# Shaping a minibinder against a DUF1033 family protein

We began with a 93-residue minibinder, modelled with its fifth and sixth helices and part of its first lying against a DUF1033 family protein from Bacillaceae. Every structure and outcome here was computed, and none came from an assay.

The target: MKQTWTVLTTKSDAEPWWFFEGWERDIVSERKFESRQAALDAFLEEMKALKRQYPESKRKRENTIAFWNPEEISFCEACDDDLQLYHGLVIFEGNKPMDIHEEDIILEVNRTVGQV

The starting binder: NEEFLRKLAEILRFLQAHGPRGLNAAGFAQLKEKNAEFFARLSDEQQEILEDFVAGRFATNVQFFREFIAALPPEDRGLFEEFMEEALRERLQ

Predicted structure:
Amino acid sequence: MKQTWTVLTTKSDAEPWWFFEGWERDIVSERKFESRQAALDAFLEEMKALKRQYPESKRKRENTIAFWNPEEISFCEACDDDLQLYHGLVIFEGNKPMDIHEEDIILEVNRTVGQV
Amino acid sequence: NEEFLRKLAEILRFLQAHGPRGLNAAGFAQLKEKNAEFFARLSDEQQEILEDFVAGRFATNVQFFREFIAALPPEDRGLFEEFMEEALRERLQ
């Protein structure tokens, strides 16, 4: 069976680690890789780009990171309320969030983004 | 109470997976009957939020989730969020 890795970005009113029903509709970009290292390289590259672009960030683990601008709010007419928009970065191994065990990657993510 | 919050996360995951259009009033009543002791531990506000969700009165899962979190004691919110996130992640194919 051929293993694939995927680097996803999302734009959603939920942080990327919730995976509520239908979360796939929030995917903005998807890059597929057949190499674990290539996927990790792309993930770190995107993380650094998003970190420069958004003033706020947090992560749940090393594999799911939320970036946002507090001023980027989406009015939900049906809710009669404003919703914070999040730009998510996720790395998958197959169809699940990747279990990252590379120490240098873990250190780089932890130095860049605070854990929730 | 960790056991209670784990059960709560399982119930909410079940509700969001079936959605307001997939679980009718009879199905929700059956869920409450099978879990009567659990539901008796919920506040009136918490129960009303679940009823609102089943009735389709929330536009998004996030709106429902935020409302329910706000109805929890602050000290329980972090652990409940952890269990909920875990439950949703385990649902991924």

The binder's helices 5 and 6 covered the target's Trp18 and Phe20, and the end of helix 6 reached its Phe19, Trp23 and Pro97. The binder's Glu85 and Arg91 formed salt bridges with the target's Arg61 and Glu21, respectively. Each mutant was built on the best design so far, the parent sequence, and compared with it. All swaps were in the binder.

## Valine in place of Ile11

Ile11, in helix 1, had no lasting contact with the target. With valine there, modelled binding moved neither up nor down. Valine made no contact either, so the lost methylene group probably mattered little. We kept the parent.

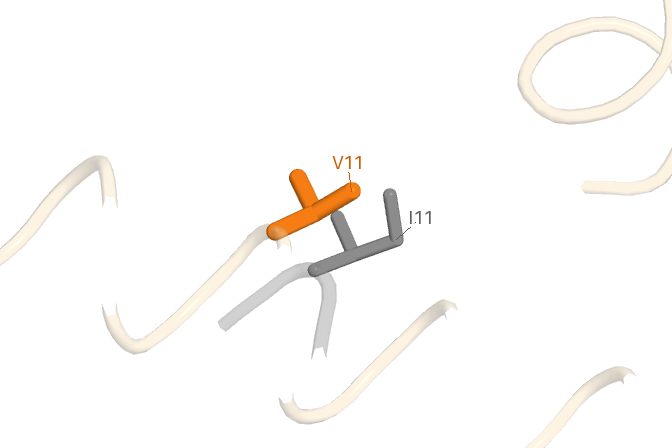
Valine in place of Ile11, with no target residue near enough to draw; close-ups show old side chains in gray, new ones in orange and target residues in blue. Each close-up shows one of several predicted models, with close polar atoms joined by dashes; the description keeps to bonds found in a majority of the models.

## Phenylalanine in place of Leu92

Leu92, at the end of helix 6, rested on the target's Phe19, Trp23 and Pro97. Swapping in phenylalanine left a stronger predicted binder, which became the parent.

The ring gave up Trp23, kept Phe19 and Pro97, and reached the target's Lys96 and its own Phe92. A broad aromatic face probably suited this largely nonpolar patch better than a branched chain.

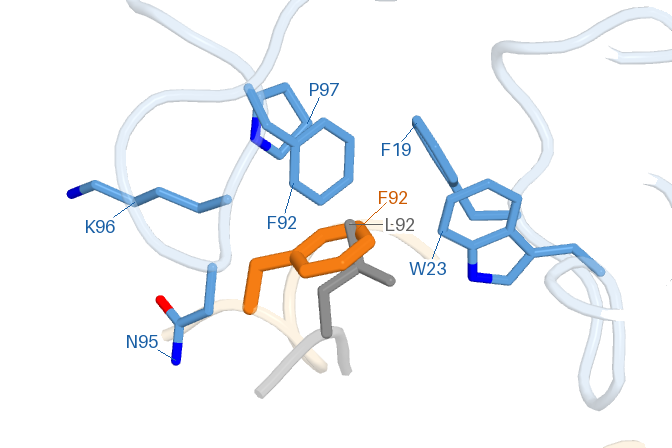
Phenylalanine in place of Leu92, near the target's Phe19, Trp23, Phe92, Lys96 and Pro97.

## Serine in place of Thr60, alanine in place of Val62

Thr60, in a loop, hydrogen-bonded to the target's Asp13, while Val62 in helix 5 lay against Asp13, Ala14 and Phe20. Next to the parent, this mutant was predicted to bind better, and both swaps were carried forward.

The smaller residues kept the same partners. Elsewhere, the binder's Arg13, Arg66 and Glu85 gained polar links to the target, while its Gln16 and Arg89 lost contacts. Less bulk may have let the helix settle closer, though neither swap could be credited alone.

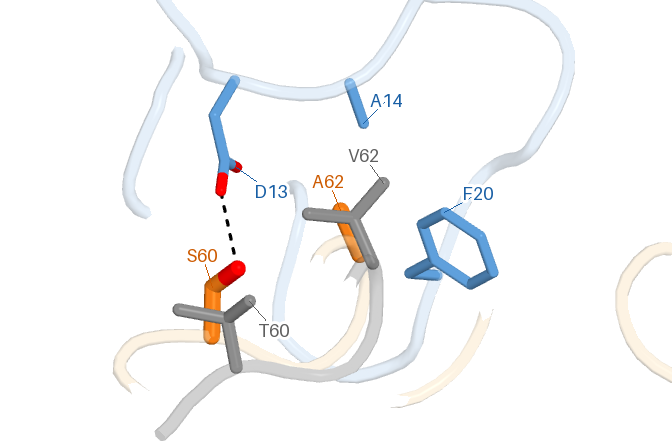
Serine in place of Thr60 and alanine in place of Val62, beside the target's Asp13, Ala14 and Phe20.

## Proline in place of Asn61, arginine in place of Glu67

Both positions lay in helix 5. Asn61 touched the target's Phe20 and hydrogen-bonded to its Glu21 backbone, and Glu67 sat near the like-charged target Asp81. Introducing the pair increased predicted affinity, giving us a new parent.

Pro61 still met Phe20, and Arg67 had no regular partner. The binder's Gln16 regained a hydrogen bond to the Glu21 backbone, while its Arg13 lost a salt bridge to that residue. Proline may have steadied the start of the helix, removing the repulsion may have helped, or both.

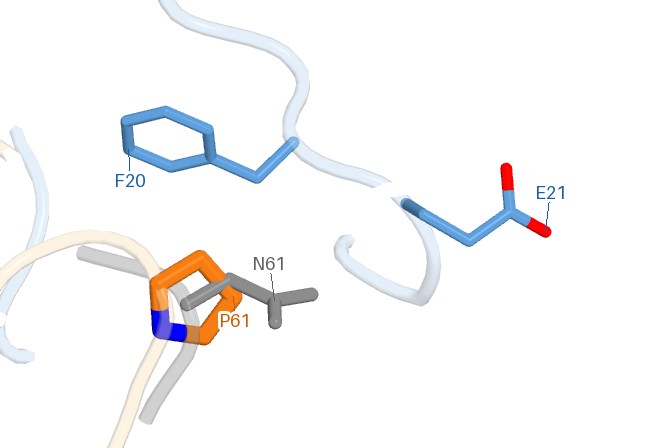
Proline in place of Asn61, with the target's Phe20 and Glu21.

## Glutamine in place of Ile69

Ile69, in helix 5, did not engage the target. The model suggested that glutamine would make no difference to affinity. It too stayed clear of the target, and the parent stood.

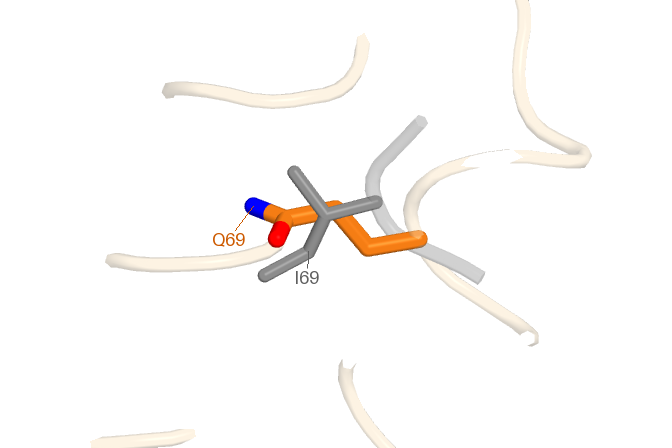
Glutamine in place of Ile69, with no target residue close enough to draw.

## Valine in place of Ile11, on the current parent

Ile11 still had no partner on the target. Per the model, valine again left binding level and made no contact. We retained isoleucine.

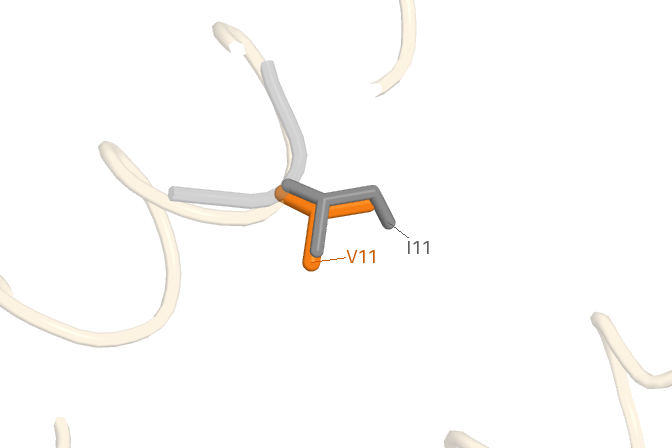
Valine in place of Ile11, with no target residue within drawing range.

## Glutamine in place of Met84, valine in place of Glu85

In helix 6, both old residues leaned on the target's Trp18, and Glu85 also formed salt bridges with its Lys60 and Arg61. These swaps left a much weaker predicted binder and were dropped.

Both new residues touched Trp18, but valine could not pair with the positive charges, which turned to the binder's Glu82. That may have been a poor substitute, and polar glutamine may also have suited the tryptophan less than methionine had.

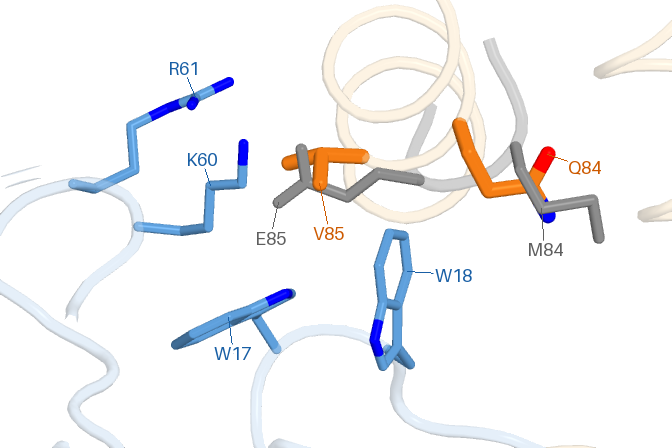
Glutamine in place of Met84 and valine in place of Glu85, near the target's Trp17, Trp18, Lys60 and Arg61.

## Arginine in place of Ala62, tyrosine in place of Phe65, glutamine in place of Arg66

Along helix 5, Ala62 met the target's Asp13, Ala14 and Phe20, Phe65 met Phe20, and Arg66 paired with Glu15. Next to the parent, the mutant was expected to bind about equally well, and was not adopted.

Arg62 kept alanine's partners and took over the Glu15 salt bridge. Tyr65 touched the target's Trp18 and Phe20, and Gln66 its Cys79 and Leu83, while the binder's Gln16 lost its hydrogen bond. Gains and losses may have cancelled.

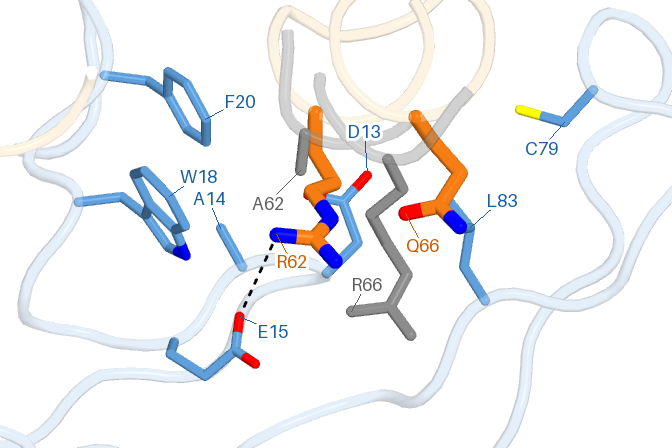
Arginine in place of Ala62 and glutamine in place of Arg66, with target residues including Asp13, Glu15, Phe20, Cys79 and Leu83.

## Aspartate in place of Glu81, threonine in place of Met84

Glu81 and Met84, in helix 6, both lay against the target's Trp18. Introducing these swaps sharply decreased predicted affinity, so the parent remained.

The mutant could not be placed reliably, leaving no contacts to interpret. Shorter side chains may have covered the tryptophan poorly, and both new residues generally favor helices less.

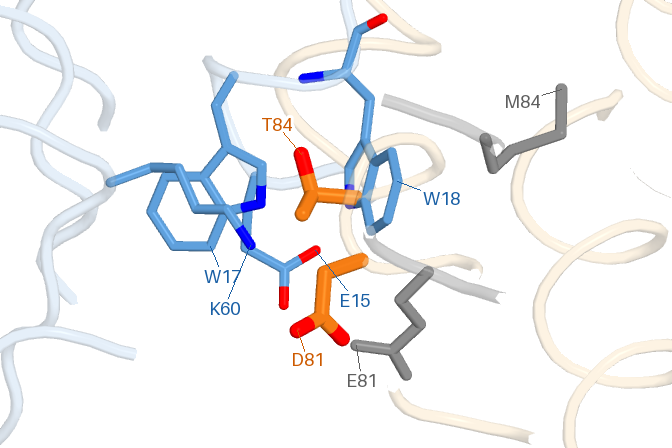
Aspartate in place of Glu81 and threonine in place of Met84, overlaid on the parent's pose near the target's Glu15, Trp17, Trp18 and Lys60.

## Methionine in place of Gln16, valine in place of Ala17

In helix 1, Gln16 touched the target's Phe20 and hydrogen-bonded to its Glu21 backbone, while Ala17 only grazed Glu21. The forecast was for little change in affinity, and we kept neither swap.

Met16 held Phe20 without the hydrogen bond, and Val17 remained marginal. That bond was apparently dispensable, or nonpolar packing made up for it.

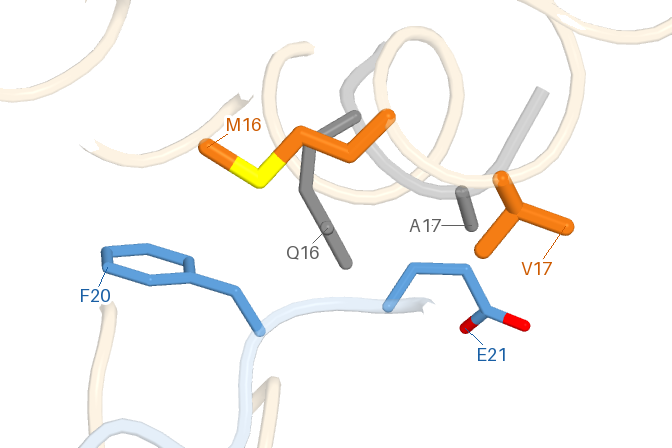
Methionine in place of Gln16 and valine in place of Ala17, beside the target's Phe20 and Glu21.

## Valine in place of Ala59

Ala59, in the loop before helix 5, just brushed the target's Cys76 and Leu83. With valine, modelled binding stayed about where it was, so the parent was unchanged. Valine did settle against Cys76, but this peripheral contact seemed to add little.

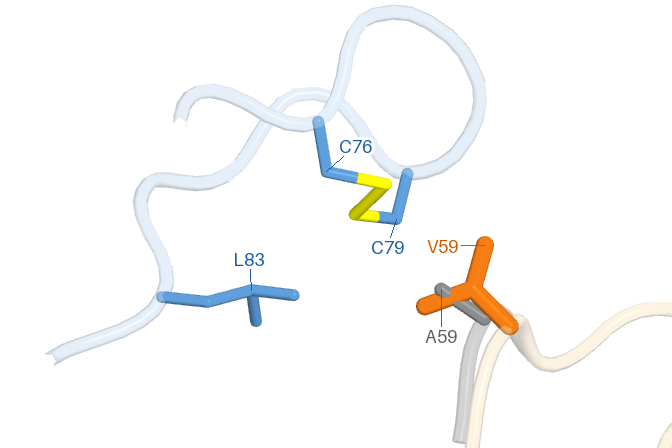
Valine in place of Ala59, near the target's Cys76, Cys79 and Leu83.

## Valine in place of Ile11, methionine in place of Leu12, glycine in place of Arg21

Neither Ile11 and Leu12 in helix 1 nor Arg21 in the following loop had a persistent target contact. Swapping all three left a stronger predicted binder, our new parent.

The new residues also stayed off the target, so contacts did not explain the gain. Val11 alone had been neutral, which hinted at the other swaps or the combination, perhaps acting through the binder's own fold.

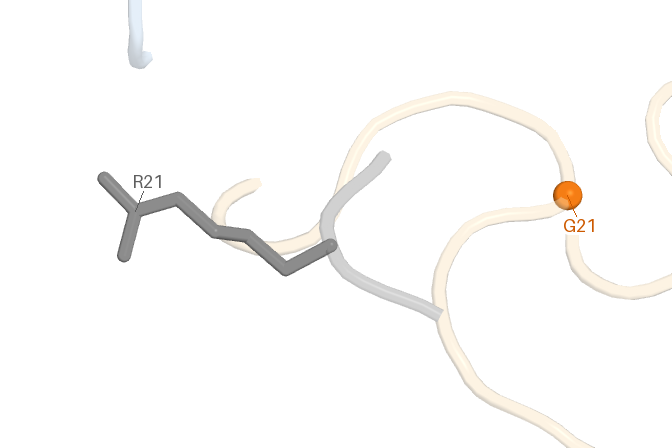
Glycine in place of Arg21, with the old binder overlaid on the new pose and no target residue near enough to draw.

## Asparagine in place of Arg91

Arg91, in helix 6, formed salt bridges with the target's Glu21 and Glu24 and hydrogen-bonded to its Phe19 backbone. Next to the parent, this mutant was predicted to bind worse, and we set it aside.

Asparagine held none of those partners, and the binder's Gln16 and Arg89 also lost contacts. This acidic edge probably needed arginine's reach and positive charge.

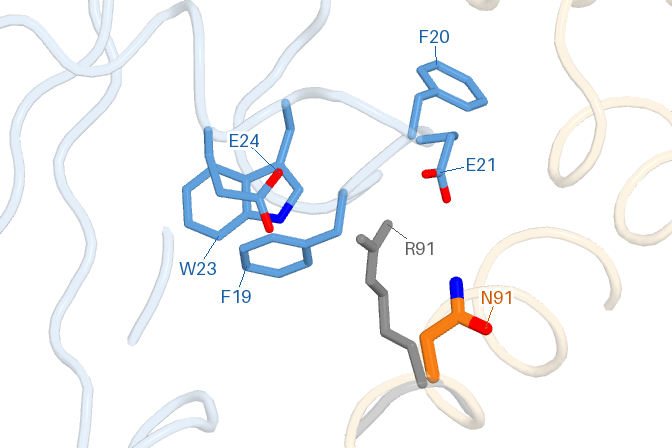
Asparagine in place of Arg91, near the target's Phe19, Glu21 and Glu24.

## Valine in place of Ala62, aspartate in place of Glu81

Ala62 sat against the target's Asp13, Ala14 and Phe20, and Glu81 against its Trp18. Introducing the two swaps decreased predicted affinity, and neither was kept.

Both new residues retained those partners, and Asp81 even gained a salt bridge with the target's Lys60, so contacts offered no clear explanation. Earlier mutants had cast suspicion on both Val62 and Asp81, but neither was tested alone.

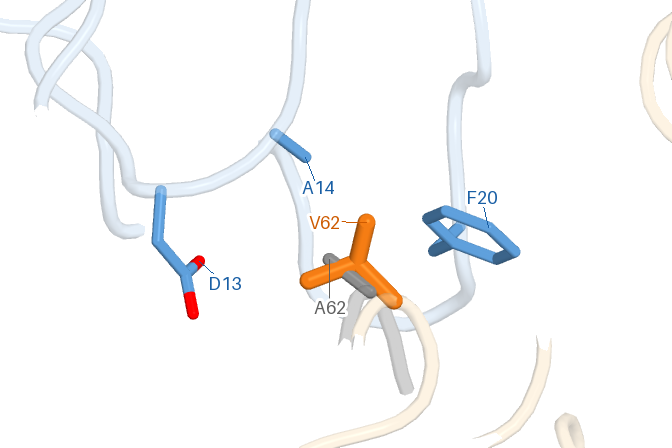
Valine in place of Ala62, against the target's Asp13, Ala14 and Phe20.

## Arginine in place of Phe92

The binder's Phe92 nestled among the target's Phe19, Phe92, Lys96 and Pro97. The model pointed to a loss of affinity with arginine, so phenylalanine stayed.

Arginine retained only Phe19, and the binder's Arg89 and Arg91 lost contacts too. A flexible, positive side chain was probably a poor match for nonpolar surfaces beside a lysine.

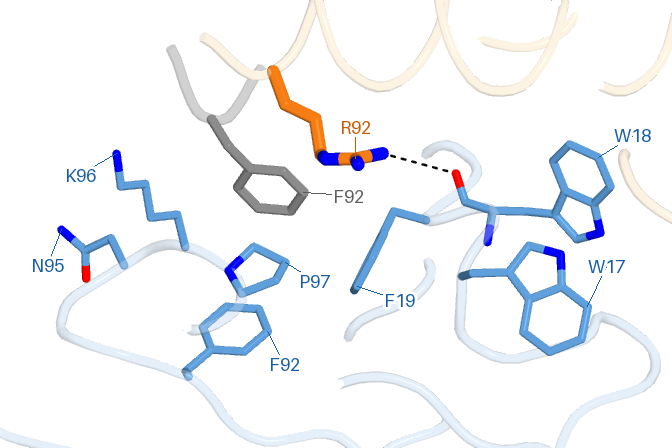
Arginine in place of the binder's Phe92, near the target's Phe19, Phe92, Lys96 and Pro97.

## Arginine in place of Gln16, methionine in place of Gln63

Gln16 met the target's Phe20 and Glu21 backbone, while Gln63 in helix 5 touched its Cys79 and Leu83. Per the model, binding fell steeply, and the mutant was discarded.

Arg16 kept Phe20 but lost the hydrogen bond, Met63 added the target's Cys76, and the binder's Arg91 lost its salt bridge to Glu24. The Met16 mutant had shed the same hydrogen bond without penalty, so a disturbance around Arg91 seemed a likelier contributor. We could not tell which swap was responsible.

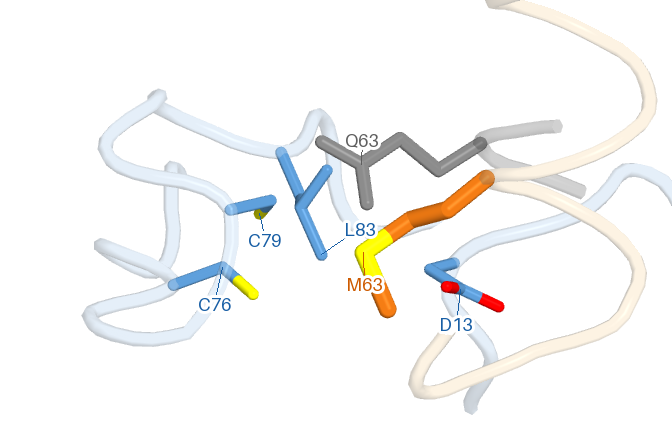
Methionine in place of Gln63, near the target's Asp13, Cys76, Cys79 and Leu83.

## Glutamate in place of Ala62, arginine in place of Phe65

Ala62 faced the target's Asp13, Ala14 and Phe20, and Phe65 now lay on its Trp18 and Phe20. Swapping in the two charged residues left a far weaker predicted binder, which we did not keep.

No dependable binding pose emerged. Glutamate may have been repelled by the target's Asp13 and Glu15, where arginine had been tolerated, and Arg65 removed a ring from the aromatic center of the interface.

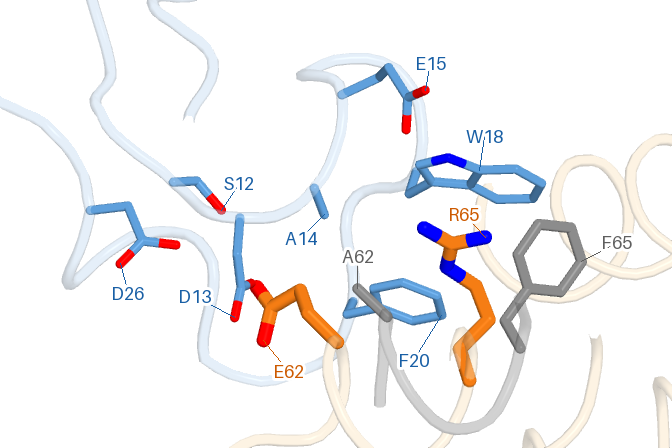
Glutamate in place of Ala62 and arginine in place of Phe65, with target residues including Asp13, Glu15, Trp18 and Phe20.

## The final design and what the target wants

The best design carried Val11, Met12, Gly21, Ser60, Pro61, Ala62, Arg67 and Phe92. It was predicted to bind far better than the start, with a confidently modelled interface.

Its sequence: NEEFLRKLAEVMRFLQAHGPGGLNAAGFAQLKEKNAEFFARLSDEQQEILEDFVAGRFASPAQFFRRFIAALPPEDRGLFEEFMEEALRERFQ

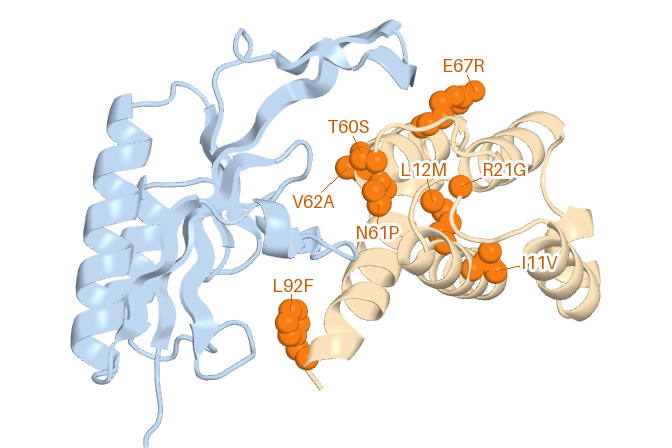
The whole final complex, with the target in pale blue, the binder in pale orange and side chains that differ from the start as orange spheres.

The predictions favored a binder that covered the target's Trp18 and Phe20, using an aromatic ring at position 65, Pro61, Ala62 and Leu88, and the long side chains of Glu81 and Met84. Beside these, the binder's Ser60 offered a hydroxyl to the target's Asp13. Around the rim they favored complementary charges, with Glu85 facing the target's Lys60 and Arg61, and Arg91 facing its Glu21 and Glu24. At binder position 92, phenylalanine outdid both leucine and arginine.

Only the preferences at 91 and 92 rested on single swaps. Those two positions argued against a short neutral residue by the acidic edge and a positive charge on the patch around the target's Phe19 and Pro97. More tentatively, the predictions discouraged shortening positions 81 and 84, removing the acid at 85, combining an acid at 62 with loss of the ring at 65, or pairing Arg16 with Met63. Extra contacts near the target's Cys76 brought no predicted gain.